Shaping a nanobody against a DUF3788 family protein

How does a binder hold a surface that mixes greasy side chains, charged groups and exposed backbone? Nonpolar groups gain from being covered, but polar groups pulled out of water need new hydrogen-bond partners. That was the problem posed by a patch of loops, strands and helix on our target, a DUF3788 family protein from Rhodospirillales, and the binder facing it was a nanobody.

The target sequence was: MALFSSADDKNESAAAPVDPAWVRSAKGHFNRLIYLEPDEIGLSGQGGVYVIWHKGVRPQWLYAGSTGDLGRTLVQALDNEDIYSYEPRGGLWCTWSFIRPEYRDGAVLYLRRLLKTVIPPHPGDEIDENKVQPVPVLPPG

The nanobody began as: EVQLVESGGGVVQPGGSLRLSCVASRISISGINMAWYRQTPGNQRDWLATIETSGYTNYADSVKGRFTVSRDNAKNTVYLQMNSLRPEDTALYYCRDLSTIYWGQGTLVTVSS

This is the structural model for those sequences.
């Protein structure tokens, strides 16, 4: 399954997960949410799928979502009290993948189930599980 | 303080079999999705297999048909049965609790004649 720029070969639900190439810094680390500078890293106006988590004694996956604008969405996540409340608990971290629009809902559905993200979908960010086929992708890490 | 301890690695001849174990402490595996990965020096970890809480499993093409992931909730253990081993299966093998970003320490498998 091609998640990026080309036409797909087959959309089979039993296919092995695809590596979505989760973005890391040049040093190979994931990014701290509070230090993200979207314009400097080319995120403004770029769509995709994102994942936010916290580190601490017991780290948790917090949220997985999709958006047409990763830069705006990730910066705005700091204004969400459900997410920001985890910053004192070892810091907020994030990553993303430039998954093509037609696969975003399926990838997010798959990730929410696989990672058991602890924050429920925001209003308007729900995915109709009866209409959306999961798109298996490898998790961050 | 949650830990996953992989074991069962060792030296085996091509065509042989090994069963790896992953024992969890301080958490119950019954409610979490688990996966196996492997890594050779200088390379990223490669995903091999996932076992979901429902019992659903999925495998990388490179191991499908040769490796089987399973779980025993009563023993709080996930297994990777590896059959028809090849020299290219030589690697450090990790189990992973997919509810977190963290990794275990791994168990070494060497396939050589």
């Amino acid at each position: 399954m091609a998640l990026f720029s080309s036409a797909d070969d087959k959309n089979e639900s039993a296919a092995a997960p695809v590596d979505p190439a989760w973005v890391r810094s040049a040093k190979g680390h994931f990014n701290r949410l509070i230090y993200l500078e979207p314009d400097e890293i080319g995120l403004s106006g770029q769509g995709g799928v994102y994942v936010i988590w916290h580190k601490g004694v017991r780290p948790q996956w917090l949220y997985a979502g999709s958006t047409g604008d990763l830069g705006r969405t990730l910066v705005q996540a700091l204004d969400n009290e459900d997410i920001y409340s985890y910053e004192p608990r070892g810091g907020l971290w994030c990553t993303w993948s430039f998954i093509r629009p037609e696969y975003r809902d399926g990838a997010v559905l798959y990730l929410r189930r696989l990672l058991k993200t602890v924050i429920p979908p925001h209003p308007g960010d729900e995915i109709d599980e009866n209409k959306v086929q999961p798109v298996p992708v490898l998790p961050p890490g | 303080e949650v830990q996953l301890v992989e074991s069962g690695g060792g030296v085996v001849q091509p065509g042989g079999s090994l069963r790896l174990s992953c024992v969890a402490s301080r958490i119950s595996i019954s409610g979490i999705n688990m996966a196996w990965y492997r890594q050779t020096p200088g390379n990223q970890r490669d995903w091999l297999a996932t076992i979901e809480t429902s019992g659903y499993t999925n495998y990388a093409d490179s191991v499908k048909g040769r490796f089987t992931v399973s779980r025993d909730n009563a023993k709080n253990t996930v297994y990777l049965q590896m059959n028809s081993l090849r020299p290219e299966d030589t690697a450090l093998y990790y189990c992973r609790d997919l509810s977190t970003i963290y990794w275990g320490q791994g168990t070494l498998v060497t396939v050589s004649s």

All structures and outcomes here were computed from models of the interface, not measured. Residues are numbered sequentially along each chain, without an antibody numbering scheme. Each round mutated the best binder so far, which I'll call the parent sequence.

We began in CDR3 with R96W, and this variant was predicted to engage the target far less strongly than the parent sequence did. The arginine had donated a hydrogen bond to the backbone of target P140. With tryptophan, the binder had no reliable placement, perhaps because a rigid indole could not reproduce the reach of arginine's polar tip.

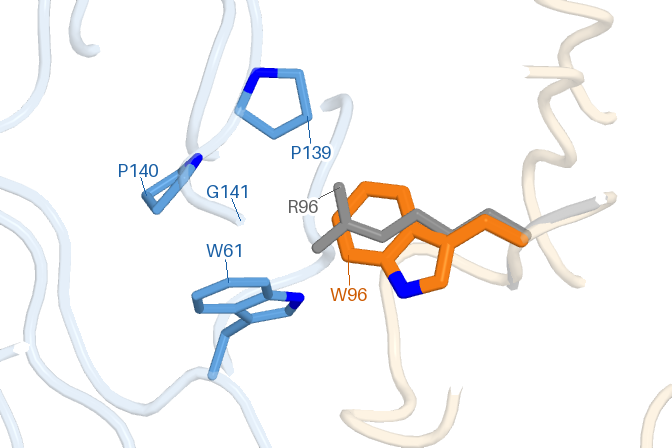
R96W is laid onto the parent's pose near target W61, P139, P140 and G141, with the old side chain gray, the new one orange and target residues blue. In every panel, a dashed line is a polar contact in that particular model; some don't hold up in repeat predictions, and the text doesn't count them.

Next, T100S rendered the binder far less sticky in the prediction. The threonine had only grazed target P59 and W61, yet removing its methyl group left the binding geometry uncertain. Such light contacts don't explain the loss, although threonine's branching may have helped shape the loop.

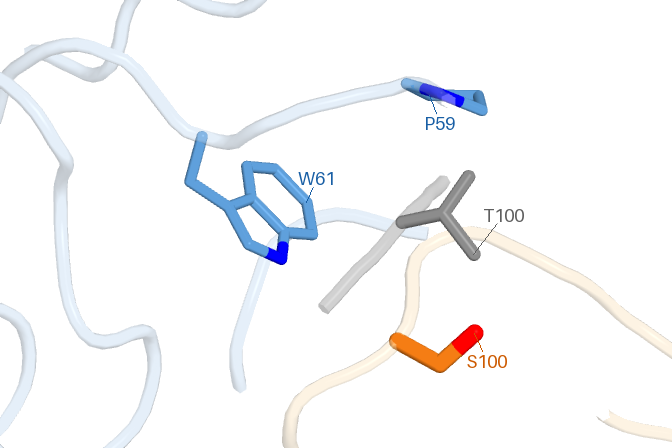
T100S is shown beside target P59 and W61.

Following R96Q, the target was expected to be bound far worse than by the parent sequence. Glutamine can donate hydrogen bonds, but no convincing complex emerged to preserve the one to target P140. Since both a bulky aromatic and a neutral amide had failed here, arginine's length, its charge or both probably mattered.

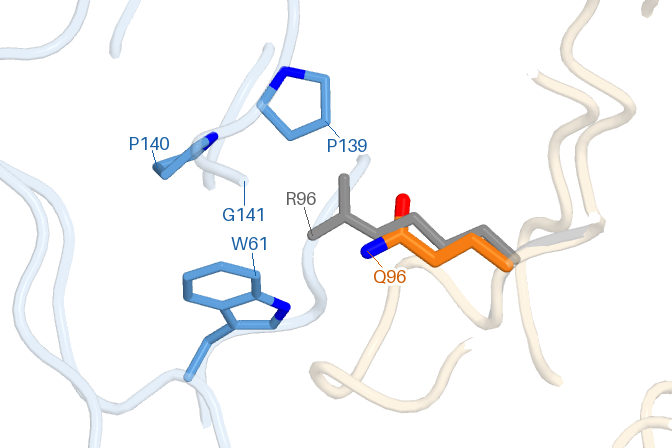
R96Q is overlaid on the parent's pose near target W61 and P139 through G141.

When T100D was introduced, modelled binding weakened greatly. The aspartate brushed target W61 and no longer touched P59. Elsewhere, binder T57 gained a hydrogen bond to the backbone of target N11, and binder I101 met target Q60, without rescuing the design. Like serine, aspartate lacks threonine's beta branch, which again suggested a role in loop shape.

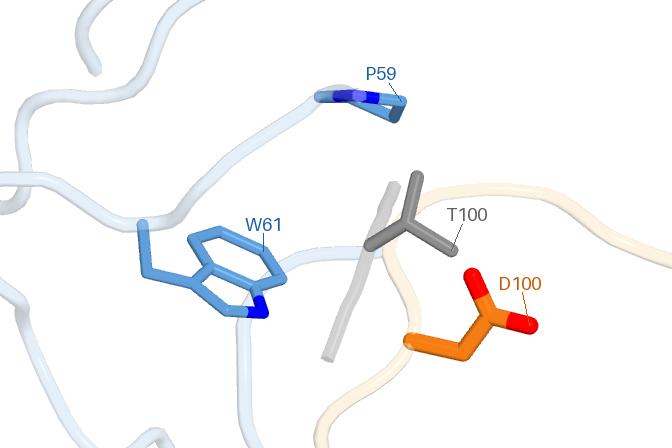
T100D appears with target P59 and W61.

The S99I variant was computed to engage the target far less strongly than the parent sequence. Serine had hydrogen-bonded to target W61 through its own backbone, which isoleucine could do in principle, but the complex could no longer be placed with confidence. The larger, branched side chain may have crowded the loop out of position.

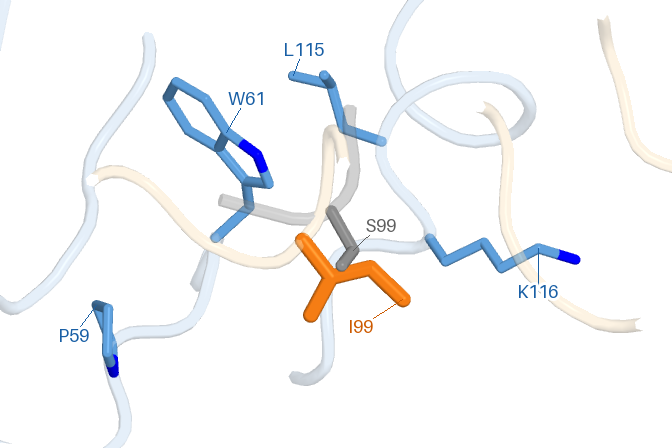
S99I is shown among target P59, W61, L115 and K116.

L98A made the modelled binder much less sticky. The leucine had rested against target L114 while its backbone bonded to target W61, and the alanine variant had no dependable binding arrangement. The nonpolar contact between the leucines plausibly helped hold that backbone in place.

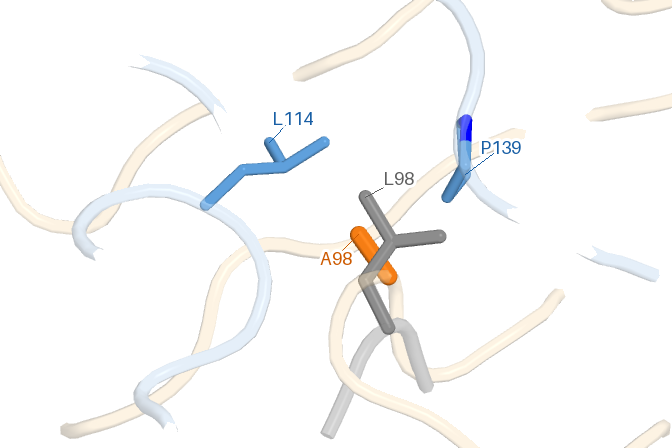
L98A is superimposed on the parent's pose beside target L114 and P139.

Following I32T/N33T in CDR1, predicted binding was worse than for the parent sequence. Position 32 made no lasting contact either way. T33 still lay against target L114 but lacked asparagine's hydrogen bonds to the backbone of target R113 and L114, and binder L98 lost its bond to target W61. New contacts with target E12, A16 and K116 apparently did not compensate, though neither mutation could be blamed alone.

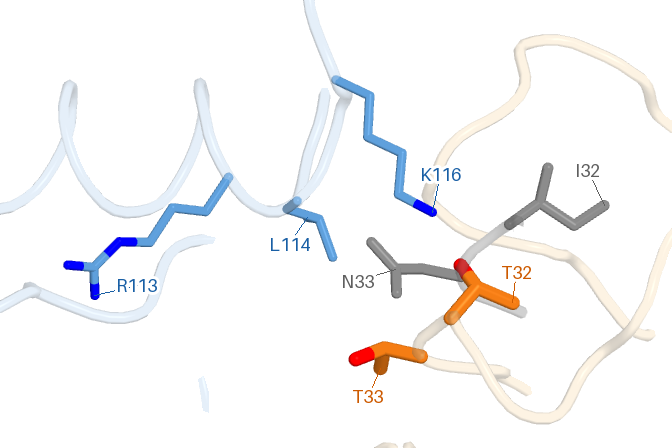
I32T/N33T is shown with target R113, L114 and K116.

With I29V/I101P introduced, computed binding improved, and this became the parent sequence. Position 29 had no steady contact before or after. I101 had touched target W53, W61 and P140, whereas P101 nestled against W53, P59, Q60 and W61. Binder Q44 also gained packing and a hydrogen bond with target R24, and the backbone of binder G31 bonded to target K116. Proline sits well against aromatic rings and stiffens loops, a plausible explanation, although the mutations were not tested separately.

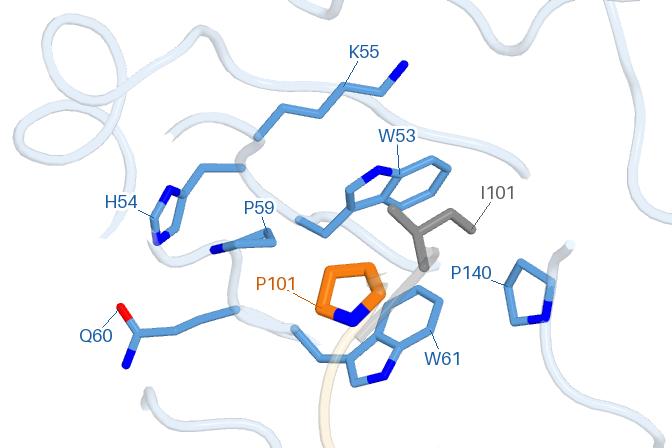
I101P is shown with target residues including W53, P59, Q60, W61 and P140.

The N33R/L98D variant was predicted to engage the target far less strongly than its parent. Both original residues had leaned on target L114, with binder N33 bonding to its backbone and binder L98 to target W61. Neither replacement kept a steady contact, and the binder sat differently. Charged groups were probably poor partners for that leucine.

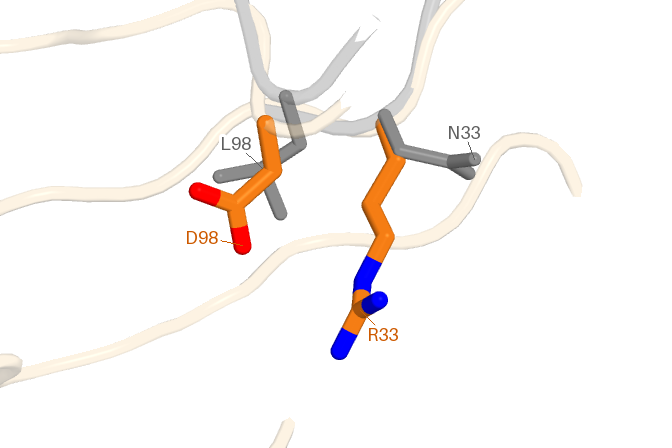
N33R/L98D is shown with the old binder laid onto the new pose and no target residue near enough to draw.

L98A/P101I left the binder far less sticky by prediction. It removed the leucine beside target L114 and the proline beside target W53 and W61, and no trustworthy complex resulted. Isoleucine at 101 had been compatible with binding in the starting model, while L98A had already failed alone, so the missing leucine was the likelier cause.

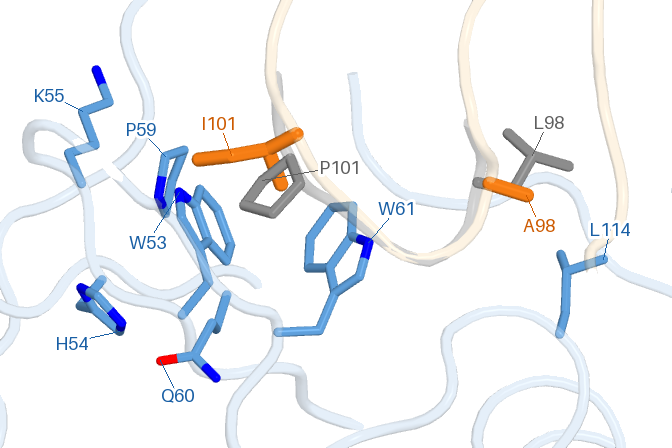
L98A/P101I is laid onto the parent's pose near target residues including W53, P59, W61 and L114.

Following R96Y/S99W, the target was expected to be held far more weakly. In the parent sequence, R96 bonded to the backbone of target P140, and S99 now lay against target K116. With aromatics in their places, the binder's position became uncertain, echoing the earlier single mutations at both sites.

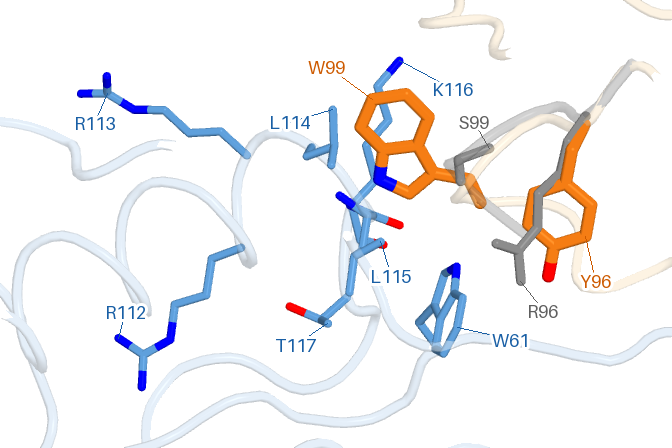
R96Y/S99W is overlaid on the parent's pose beside target W61 and R112 through T117.

When Y56N was introduced into CDR2, predicted binding improved, and the mutation was carried forward. Tyrosine had only skimmed target A15, and asparagine made no persistent contact. The contacts don't explain this gain, though a small polar residue may have suited the interface's edge better than a scarcely used ring.

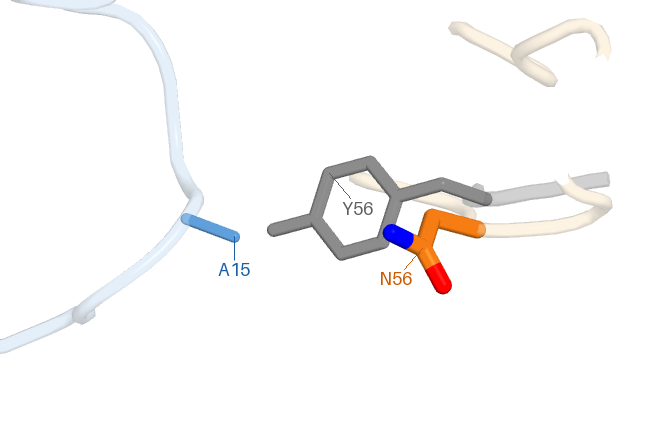
Y56N appears beside target A15.

The T57Q variant engaged the target about as strongly as the parent sequence in the calculation, and was not kept. Neither residue made steady contact, so the longer polar side chain apparently had nothing to add.

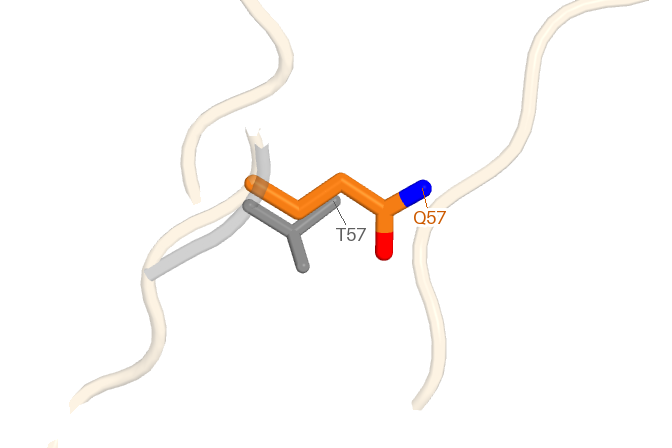
T57Q is shown with no target residue close enough to draw.

S54G rendered the modelled binder about as sticky as before, and the parent sequence stood. Neither serine nor glycine held on to the target, suggesting that this hydroxyl was dispensable.

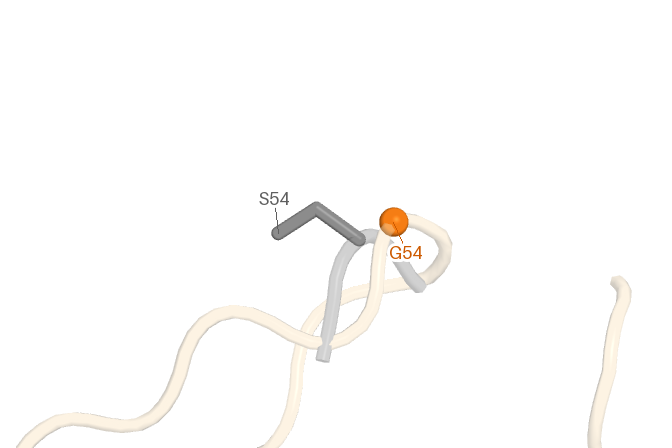
S54G is shown without target residues, none being within drawing range.

Following M34I/Y102M, the target was predicted to be bound better, and both mutations entered the parent sequence. Position 34 had no stable target contact in either form. At 102, a tyrosine that scarcely reached target P59 gave way to a methionine that settled against it. The flexible side chain may have fitted the proline ring more closely, but an indirect contribution from binder I34 remained possible.

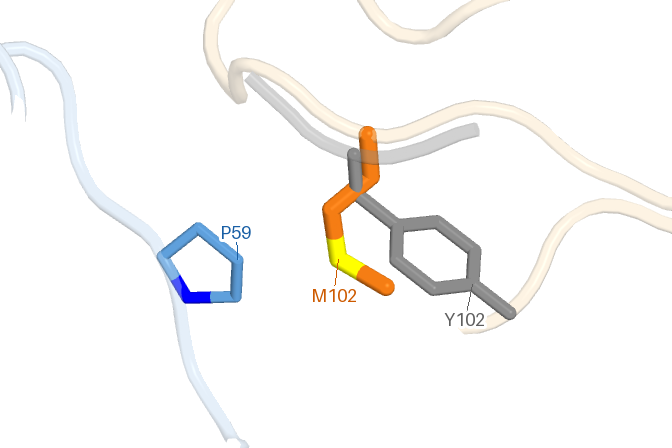
Y102M is shown next to target P59.

When P101L/M102Y was introduced, computed binding weakened sharply, and the pair was dropped. Leucine touched the same target residues as proline had, while tyrosine met target P59 and bonded to the backbone of target V57. Binder N33 and E52 even gained hydrogen bonds to target L114 and Y110, respectively. However, binder Q44, R96 and T100 lost theirs to target R24, P140 and W61. The pair may have shifted CDR3, trading valuable bonds for less useful ones.

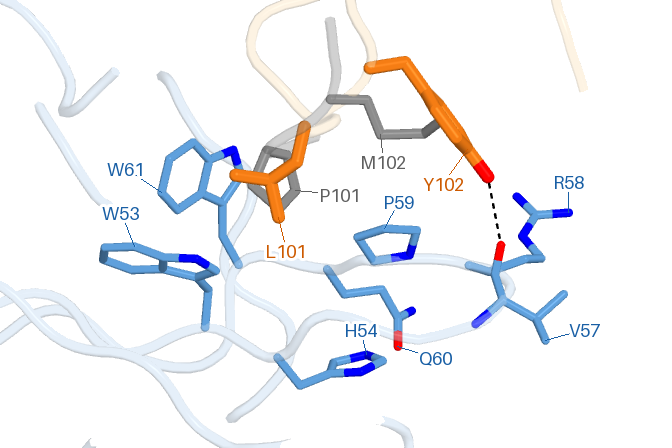
P101L/M102Y is shown with target W53, H54 and V57 through W61.

The best design overall therefore carried I29V/M34I/Y56N/I101P/Y102M. It was predicted to bind far better than the starting nanobody, with a confidently modelled interface.

Its sequence was: EVQLVESGGGVVQPGGSLRLSCVASRISVSGINIAWYRQTPGNQRDWLATIETSGNTNYADSVKGRFTVSRDNAKNTVYLQMNSLRPEDTALYYCRDLSTPMWGQGTLVTVSS

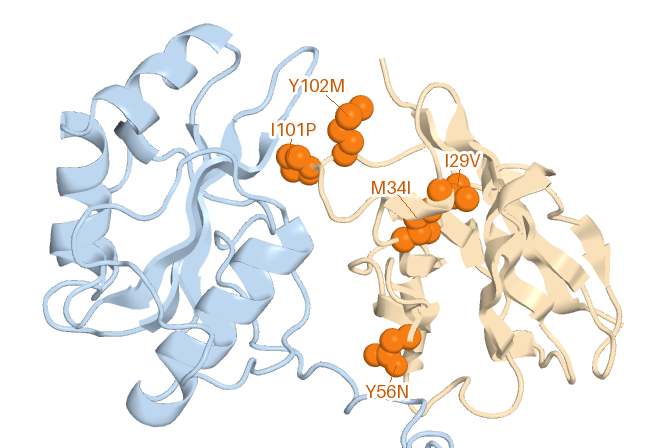
The whole final complex is shown with the target pale blue, the binder pale orange and side chains that differ from the start as orange spheres.

So what did this target want? The predictions favored a CDR3 that combined backbone hydrogen bonds with closely fitted nonpolar side chains. That meant arginine at 96 to reach the backbone of target P140, leucine at 98 to cover target L114, a small serine at 99 beside target K116, and threonine at 100, with the backbones of 98 and 100 bonding to target W61. They also favored proline at 101 against target W53 and P59 through W61, and methionine at 102 against target P59, though each arrived with a companion mutation.

Around that loop, binder N33 met target L114 and binder N58 met target A16 and P17. The framework took part too, with polar Q44 bonding to target R24, aromatic W47 covering target P17 and L138, and W103 lying against target G141. Binder position 56 did better with asparagine than tyrosine, while 54 and 57 tolerated the mutations tried.

The predictions argued against replacing binder R96 or T100, shrinking L98, adding bulk at 99, or placing charges at 33 and 98 together. They also cautioned against taking new hydrogen bonds as progress when established ones, especially those from CDR3 to target W61 and P140, were lost in exchange.